Engineer: How does a nanobody grip a mostly helical patch that mixes greasy leucines with histidines and charged side chains? The target is a DNA-binding protein from Gordonia, possibly just one domain.

Target: MNPIIIDTDSGDELWVASACADHAGVNLREWNAHVSRGRAPAPVARIGHLQLWVAHEVHSWTLERRLTGTNPLRVIRLADDRVGQV

Starting nanobody: QVQLVESGGGLVQAGGSLRLSCAASGYIDSNAIMGWFRQAPGKEREGVAAMYWGGDETLYADSVKGRFTISRDKGKNTVYLQMDSLKPEDTATYYCAALRSGRSGEEYDHWGQGTQVTVSS

Predicted starting complex, target first:
């Protein structure tokens, strides 16, 4: 089962922190650090102790991070132009 | 497992247009971020345009916004970069990439070998 949380007012899909982190390719500690530094989307809602984020905002943030913050963690396997091989 | 091959580069006069293609062989996950990056001699590689393979969200570098368009054709397993109103400053080697939106790592991120674009004044 893969339940979905929807904001009934906006129709936006909402994510818990772990889903945000998983989508963004970071661990939960990194996600929380980005949020606390104001470097990630802010949570928009809370259910009990669970903070919630708009999935679309996390999508857009992740896209920007990959485009502008291309990380050197692309480690270097070989030549810098070598990607995808037979 | 995915391999990316860019094509469509060349020499063009300022104000001209080119369309780059990035043909993928292999499966592309719907959450993959498909991107175009470029590197001019003596400069750092920079992002140009990106989109999710499975979605319509796009993002552009400010320097190309309004002039370049990223798109994909799922049936041909291909990503495109339409480049209009080209300037000499756009001269670079252009790389296609398939980047995982989730956990990053070298086995998940794939890059093409690049195609040269040269814009003459």
């Amino acid at each position: 089962m893969n339940p979905i949380i929807i904001d009934t007012d906006s129709g936006d899909e909402l994510w818990v922190a772990s889903a945000c982190a998983d989508h963004a390719g970071v661990n939960l500690r990194e996600w929380n650090a980005h949020v606390s530094r104001g470097r990630a989307p802010a949570p928009v809602a809370r259910i009990g102790h669970l903070q919630l984020w708009v999935a679309h905002e996390v999508h857009s943030w992740t896209l920007e991070r990959r485009l502008t913050g291309t990380n050197p963690l692309r480690v270097i396997r070989l030549a810098d132009d070598r990607v995808g091989q037979v | 497992q995915v391999q990316l091959v860019e094509s469509g580069g060349g020499l063009v006069q300022a104000g001209g247009s080119l369309r780059l293609s990035c043909a993928a062989s292999g499966y592309i996950d719907s959450n993959a971020i498909m991107g175009w990056f470029r590197q001019a001699p003596g400069k750092e590689r920079e992002g140009v345009a990106a989109m999710y393979w499975g979605g319509d969200e796009t993002l552009y570098a400010d320097s190309v916004k309004g002039r370049f368009t990223i798109s994909r054709d799922k049936g041909k397993n291909t990503v495109y970069l339409q480049m209009d109103s080209l300037k000499p400053e756009d001269t670079a080697t252009y790389y296609c990439a398939a980047l995982r939106s989730g956990r990053s790592g070298e086995e998940y991120d794939h890059w093409g070998q690049g195609t040269q674009v040269t814009v003459s004044s």

Analyst: Nothing here is measured, as every structure and effect comes from a prediction model. Numbering runs sequentially along each chain, without an antibody scheme. Each mutant is compared with the baseline, the best design so far.

Engineer: Take S101R in the binder's CDR3. Ser101 grazes target His23, Ala24, Gly25 and Thr62. Would the mutant outcompete the baseline?

Analyst: No, it is predicted to lose. No reliable pose emerges, perhaps because arginine is too bulky here.

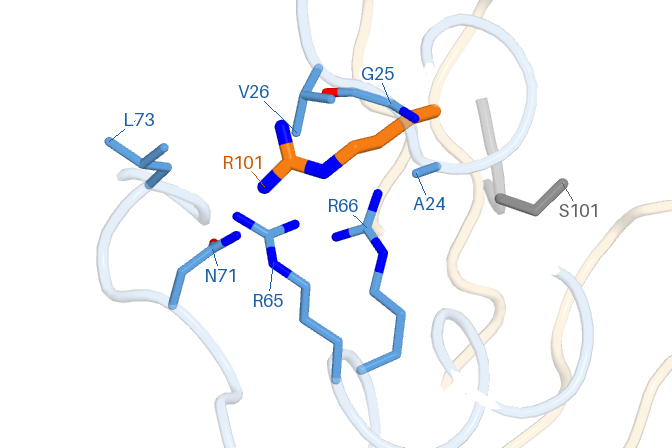
S101R overlaid near target Gly25 and Arg66, with the old side chain gray, the new orange and target residues blue. Each close-up shows one of several predicted models, with close polar atoms joined by dashes; some don't hold up in repeat predictions, and the text doesn't count them.

Engineer: CDR2's Tyr52 packs against target His23, His59 and Leu63, hydrogen-bonding to His23 and the His59 backbone. Does Y52R improve binding?

Analyst: No, predicted binding declines sharply, and the pose is uncertain. A flexible cation probably cannot replace that ring.

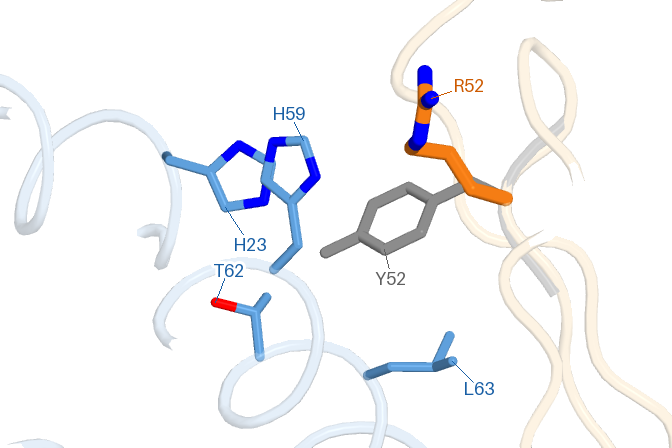
Y52R overlaid near target His23, His59 and Leu63.

Engineer: CDR3's Arg103 brushes target Gly25. Does R103F help or harm?

Analyst: Neither, in the model. Phenylalanine also just brushes Gly25, so this position seems peripheral in this baseline.

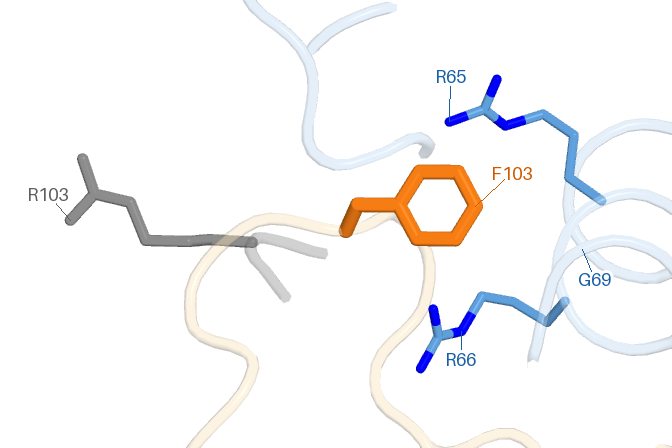
R103F with target Arg65, Arg66 and Gly69.

Engineer: CDR3's Asp109 forms a salt bridge with target Arg66. What does D109R do to the interaction?

Analyst: It is predicted to loosen it greatly, leaving no dependable pose. Like charges probably repel where opposites had paired.

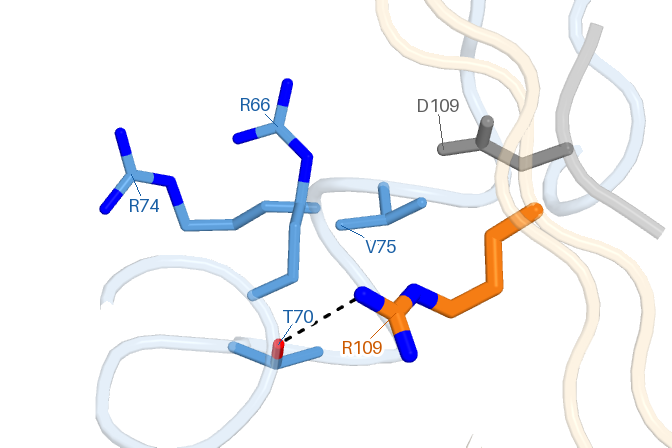
D109R with target Arg66 and Arg74.

Engineer: CDR3's Glu106 has no steady target contact. Would E106W beat the baseline?

Analyst: Plausibly not; the predictions look evenly matched. The pose shifts, but tryptophan finds no lasting partner either.

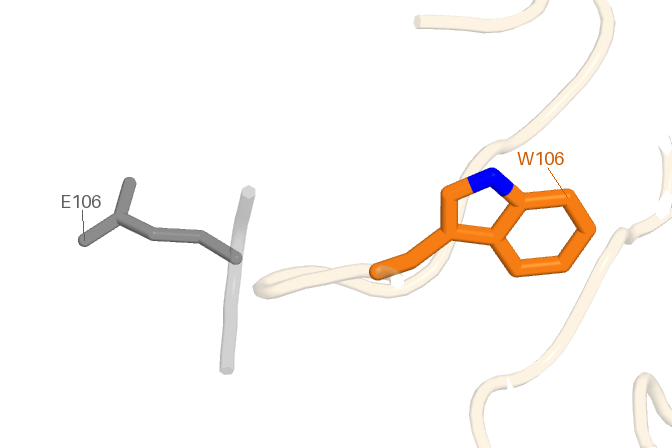
E106W, with no target residue close enough to draw.

Engineer: Does D109A, which removes the binder's acid opposite target Arg66, improve binding?

Analyst: No, computed binding falls steeply, with no trustworthy pose. Alanine adds no repulsion, so the salt bridge itself appears to matter.

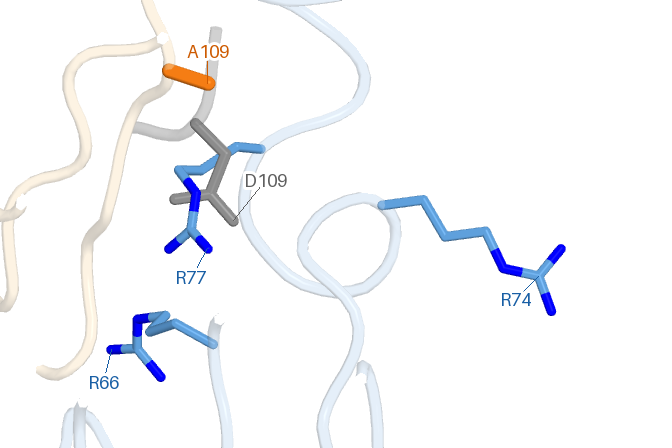
D109A with target Arg66, Arg74 and Arg77.

Engineer: Back to binder Ser101, lightly touching target His23 through Gly25 and Thr62. Does S101G help or harm?

Analyst: Neither, by prediction. Glycine skims target Asp22, Gly25 and Arg66. Together with the arginine result, that suggests small residues fit here.

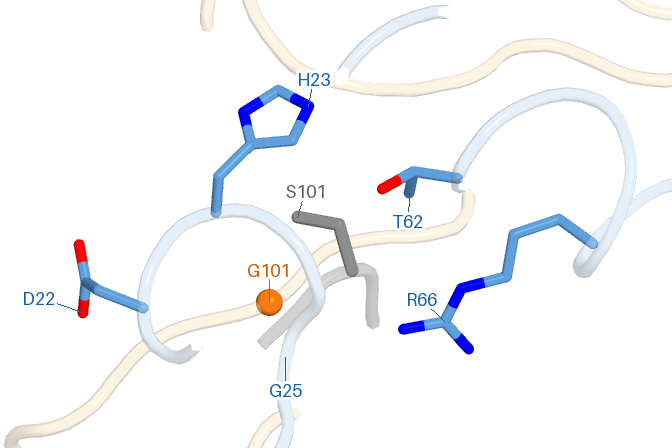
S101G with target Asp22, Gly25 and Arg66.

Engineer: CDR1's Ile33 rests on target Thr62, Leu63 and Arg66. In CDR3, Leu99 lies against that arginine and Ser104 grazes it. What do I33P, L99F and S104G do together?

Analyst: They loosen the modelled interaction, and the pose becomes unclear. All three alter the surroundings of Arg66, but none can be singled out.

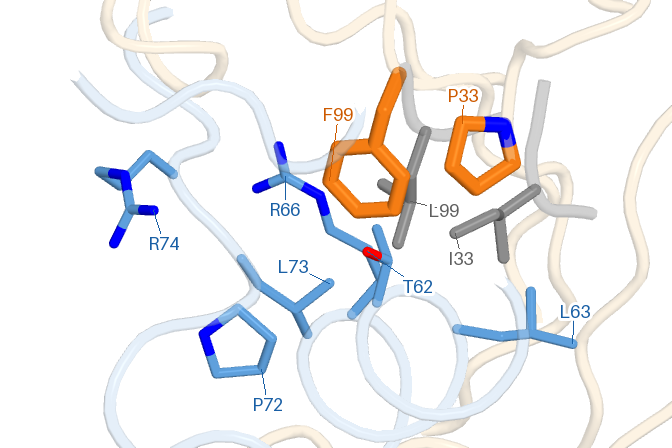
I33P and L99F with target Thr62, Leu63 and Arg66.

Engineer: CDR2's Ala50 sits against target Leu63 and Leu67. Would A50L outcompete the baseline?

Analyst: Yes, it is predicted to, and it becomes the baseline. Leu50 packs against target Arg66 and Leu67, probably covering more greasy surface than alanine can. The pose shifts, with binder Ile33 leaving Thr62 and Arg66, and framework Phe37 leaving Leu67.

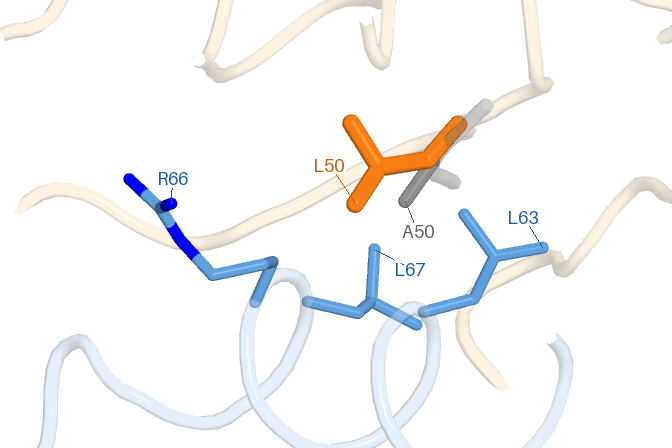
A50L with target Leu63, Arg66 and Leu67.

Engineer: CDR2's Glu57 now leans on target His59 and hydrogen-bonds to it. Does E57S improve binding?

Analyst: No, predicted binding declines. Serine scarcely reaches target His59 and Leu63, so it is probably too short.

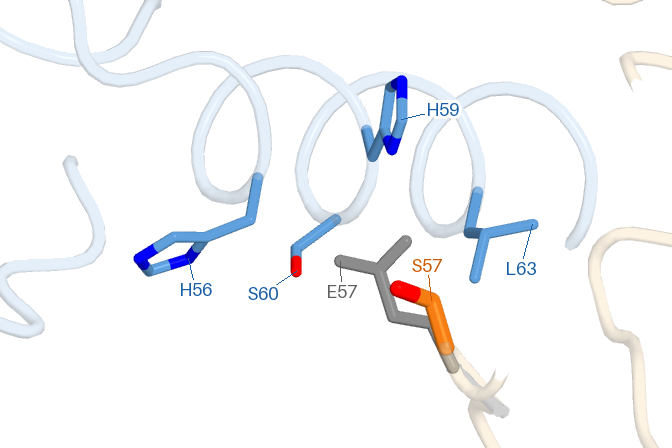
E57S with target His59 and Leu63.

Engineer: Binder Tyr52 still hydrogen-bonds to target His23 and the His59 backbone. Does Y52F help or harm?

Analyst: It harms, in the model. The ring settles against target His59, Thr62 and Leu63 in a shifted pose, but both hydrogen bonds go. Binder Asn31 gains one to His23, apparently not enough to replace the hydroxyl.

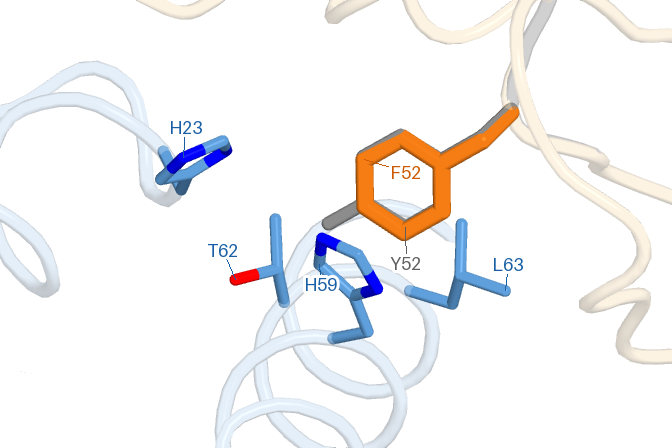
Y52F with target His23, His59, Thr62 and Leu63.

Engineer: Consider L50I, Y52G and E57D together. Binder Leu50 contacts target Arg66 and Leu67, Tyr52 contacts His23, His59 and Leu63, and Glu57 contacts His59. What happens to the interaction?

Analyst: It is predicted to loosen greatly, with no credible pose. Losing the tyrosine is a reasonable suspect, though this mutant cannot separate the swaps.

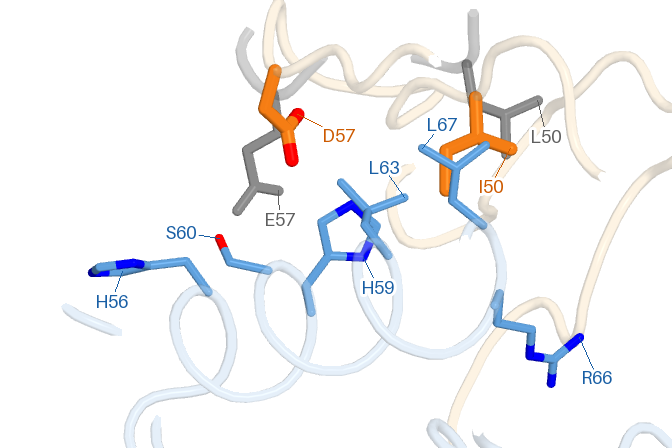
E57D and L50I with target His59, Leu63, Arg66 and Leu67.

Engineer: Binder Leu50 and Leu99 pack against target Arg66, and Asp109 pairs with its charge. Would L50K, L99H and D109W together beat the baseline?

Analyst: No, they are expected to lose badly, and no pose is convincing. Removing the acid while adding a cation plausibly disfavors Arg66, but each swap's share is unknown.

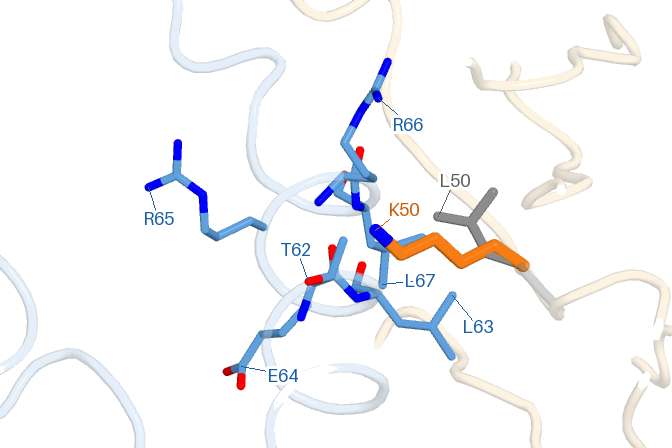
L50K overlaid near target Leu63, Arg66 and Leu67.

Engineer: Y52H puts a smaller polar ring where the binder's tyrosine meets target His23, His59 and Leu63. Is binding improved?

Analyst: No, computed binding declines. His52 keeps the His59 backbone bond and adds one to target Thr62, but loses His23. As the pose shifts, binder Ile33 regains Arg66, Ser101 and Gly102 bond to the target backbone, and Glu57 loses its His59 bond. Tyrosine's reach to His23 seems hard to replace.

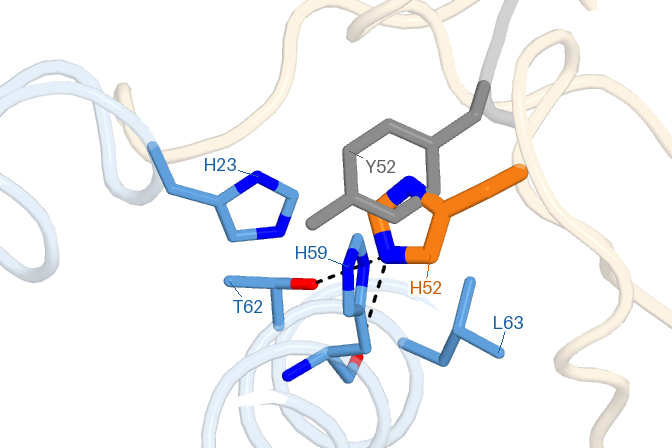
Y52H with target His23, His59, Thr62 and Leu63.

Engineer: Binder Leu99 lies against target Arg66. Does L99T alone help or harm?

Analyst: The prediction is harm. Threonine hardly touches Arg66, the pose moves, and binder Asp109 loses its salt bridge. Leucine may hold the arginine in position for that pairing.

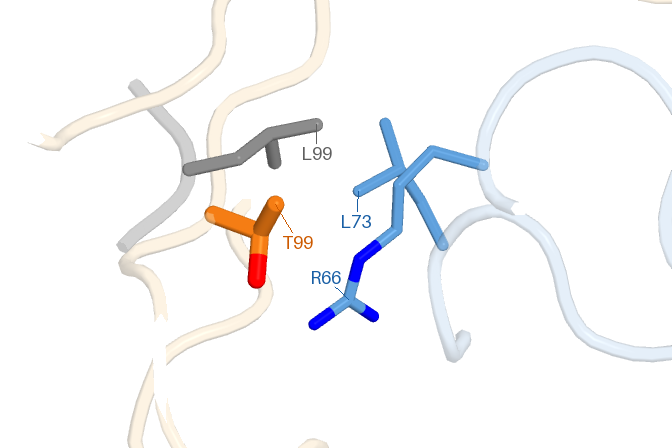
L99T with target Arg66 and Leu73.

Engineer: CDR2's Met51 grazes target Leu63, Glu57 bonds to target His59, and CDR3's Ser104 now has no steady contact. What do M51F, E57M and S104Y do together?

Analyst: They tighten the predicted interaction, and all three enter the baseline. In a shifted pose, Met57 lies across target His56, His59, Ser60 and Leu63. Phe51 still only grazes Leu63, and Tyr104 has no stable partner. Methionine's broader packing is a plausible explanation, but no mutant isolates it.

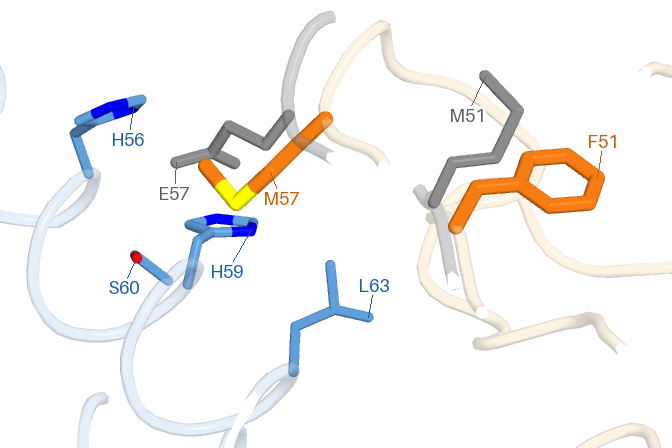
E57M and M51F with target His56, His59, Ser60 and Leu63.

Engineer: CDR3's Glu107 makes no steady target contact. Would E107I outcompete this baseline?

Analyst: Yes, the model expects so, and it is carried forward. Ile107 packs against target Gly25. The pose shifts, binder Ser101 gains a hydrogen bond to the target's Asp22 backbone, and binder Arg100 loses its backbone bond to Arg66. A nonpolar side chain may seat CDR3 better against the target loop.

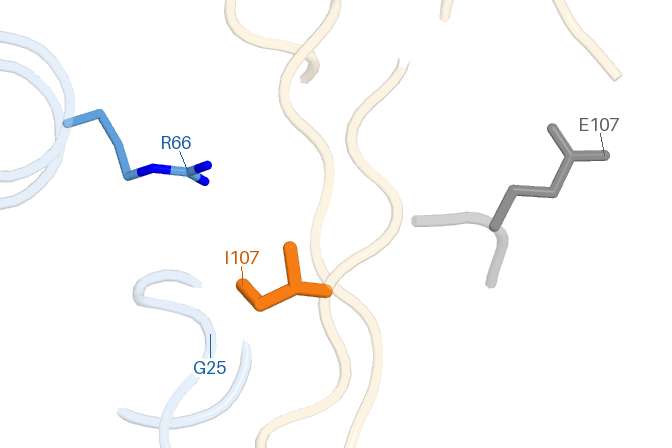
E107I with target Gly25 and Arg66.

Engineer: Binder Arg103 now rests on target Asp22. Does R103N improve binding?

Analyst: No, predicted binding declines. Asparagine makes no lasting contact, the pose moves, and Ser101 loses its Asp22 bond. Arginine's reach, and perhaps its charge, seems to count here, although phenylalanine was tolerated before this contact formed.

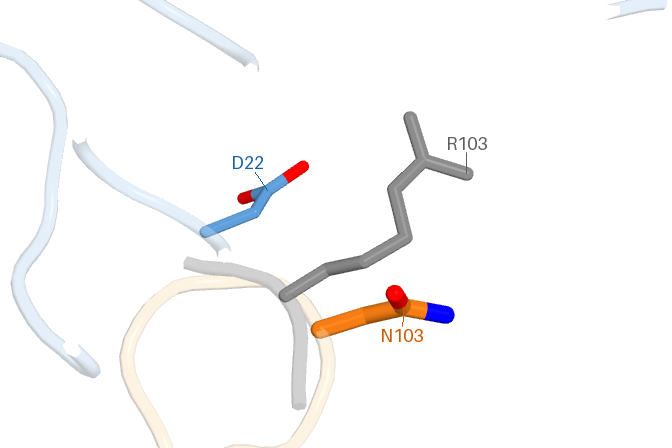
R103N with target Asp22.

Engineer: Binder Glu106 now brushes target Gly25. Does E106H help or harm?

Analyst: It harms greatly in the prediction, leaving no reliable pose. So faint a contact does not explain that, especially as tryptophan was neutral on an earlier baseline.

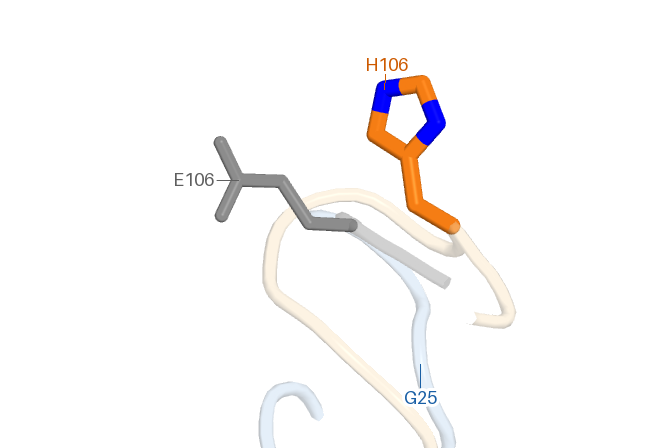
E106H overlaid near target Gly25.

Engineer: Which design is best overall?

Analyst: The one carrying A50L, M51F, E57M, S104Y and E107I. Its predicted binding is far better than the starting nanobody's, with moderate confidence in the interface.

Final nanobody: QVQLVESGGGLVQAGGSLRLSCAASGYIDSNAIMGWFRQAPGKEREGVALFYWGGDMTLYADSVKGRFTISRDKGKNTVYLQMDSLKPEDTATYYCAALRSGRYGEIYDHWGQGTQVTVSS

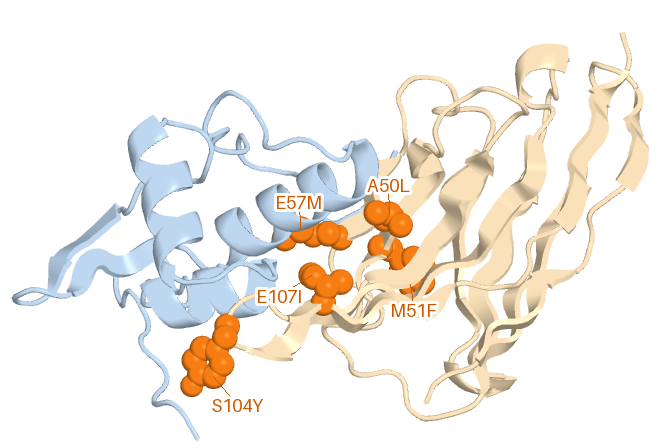
The final complex, with the target pale blue, the binder pale orange and changed side chains as orange spheres.

Engineer: So what does this target want from a binder?

Analyst: The predictions favor nonpolar cover over target Leu63 and Leu67, supplied by binder Ile33, Leu50 and Leu59, with polar anchors on either side. One anchor is binder Tyr52, whose ring and hydroxyl engage target His23 and His59. The other is binder Asp109, paired with target Arg66 while Leu99 packs alongside.

They also favor a long side chain at binder position 57, although methionine's gain comes only in combination. Near target Asp22 and Gly25, they favor a small residue at binder position 101, arginine at 103 and isoleucine at 107. They argue against replacing Tyr52, removing the acid at 109, shortening 57 or 99, putting arginine at 101 and, for unclear reasons, histidine at 106.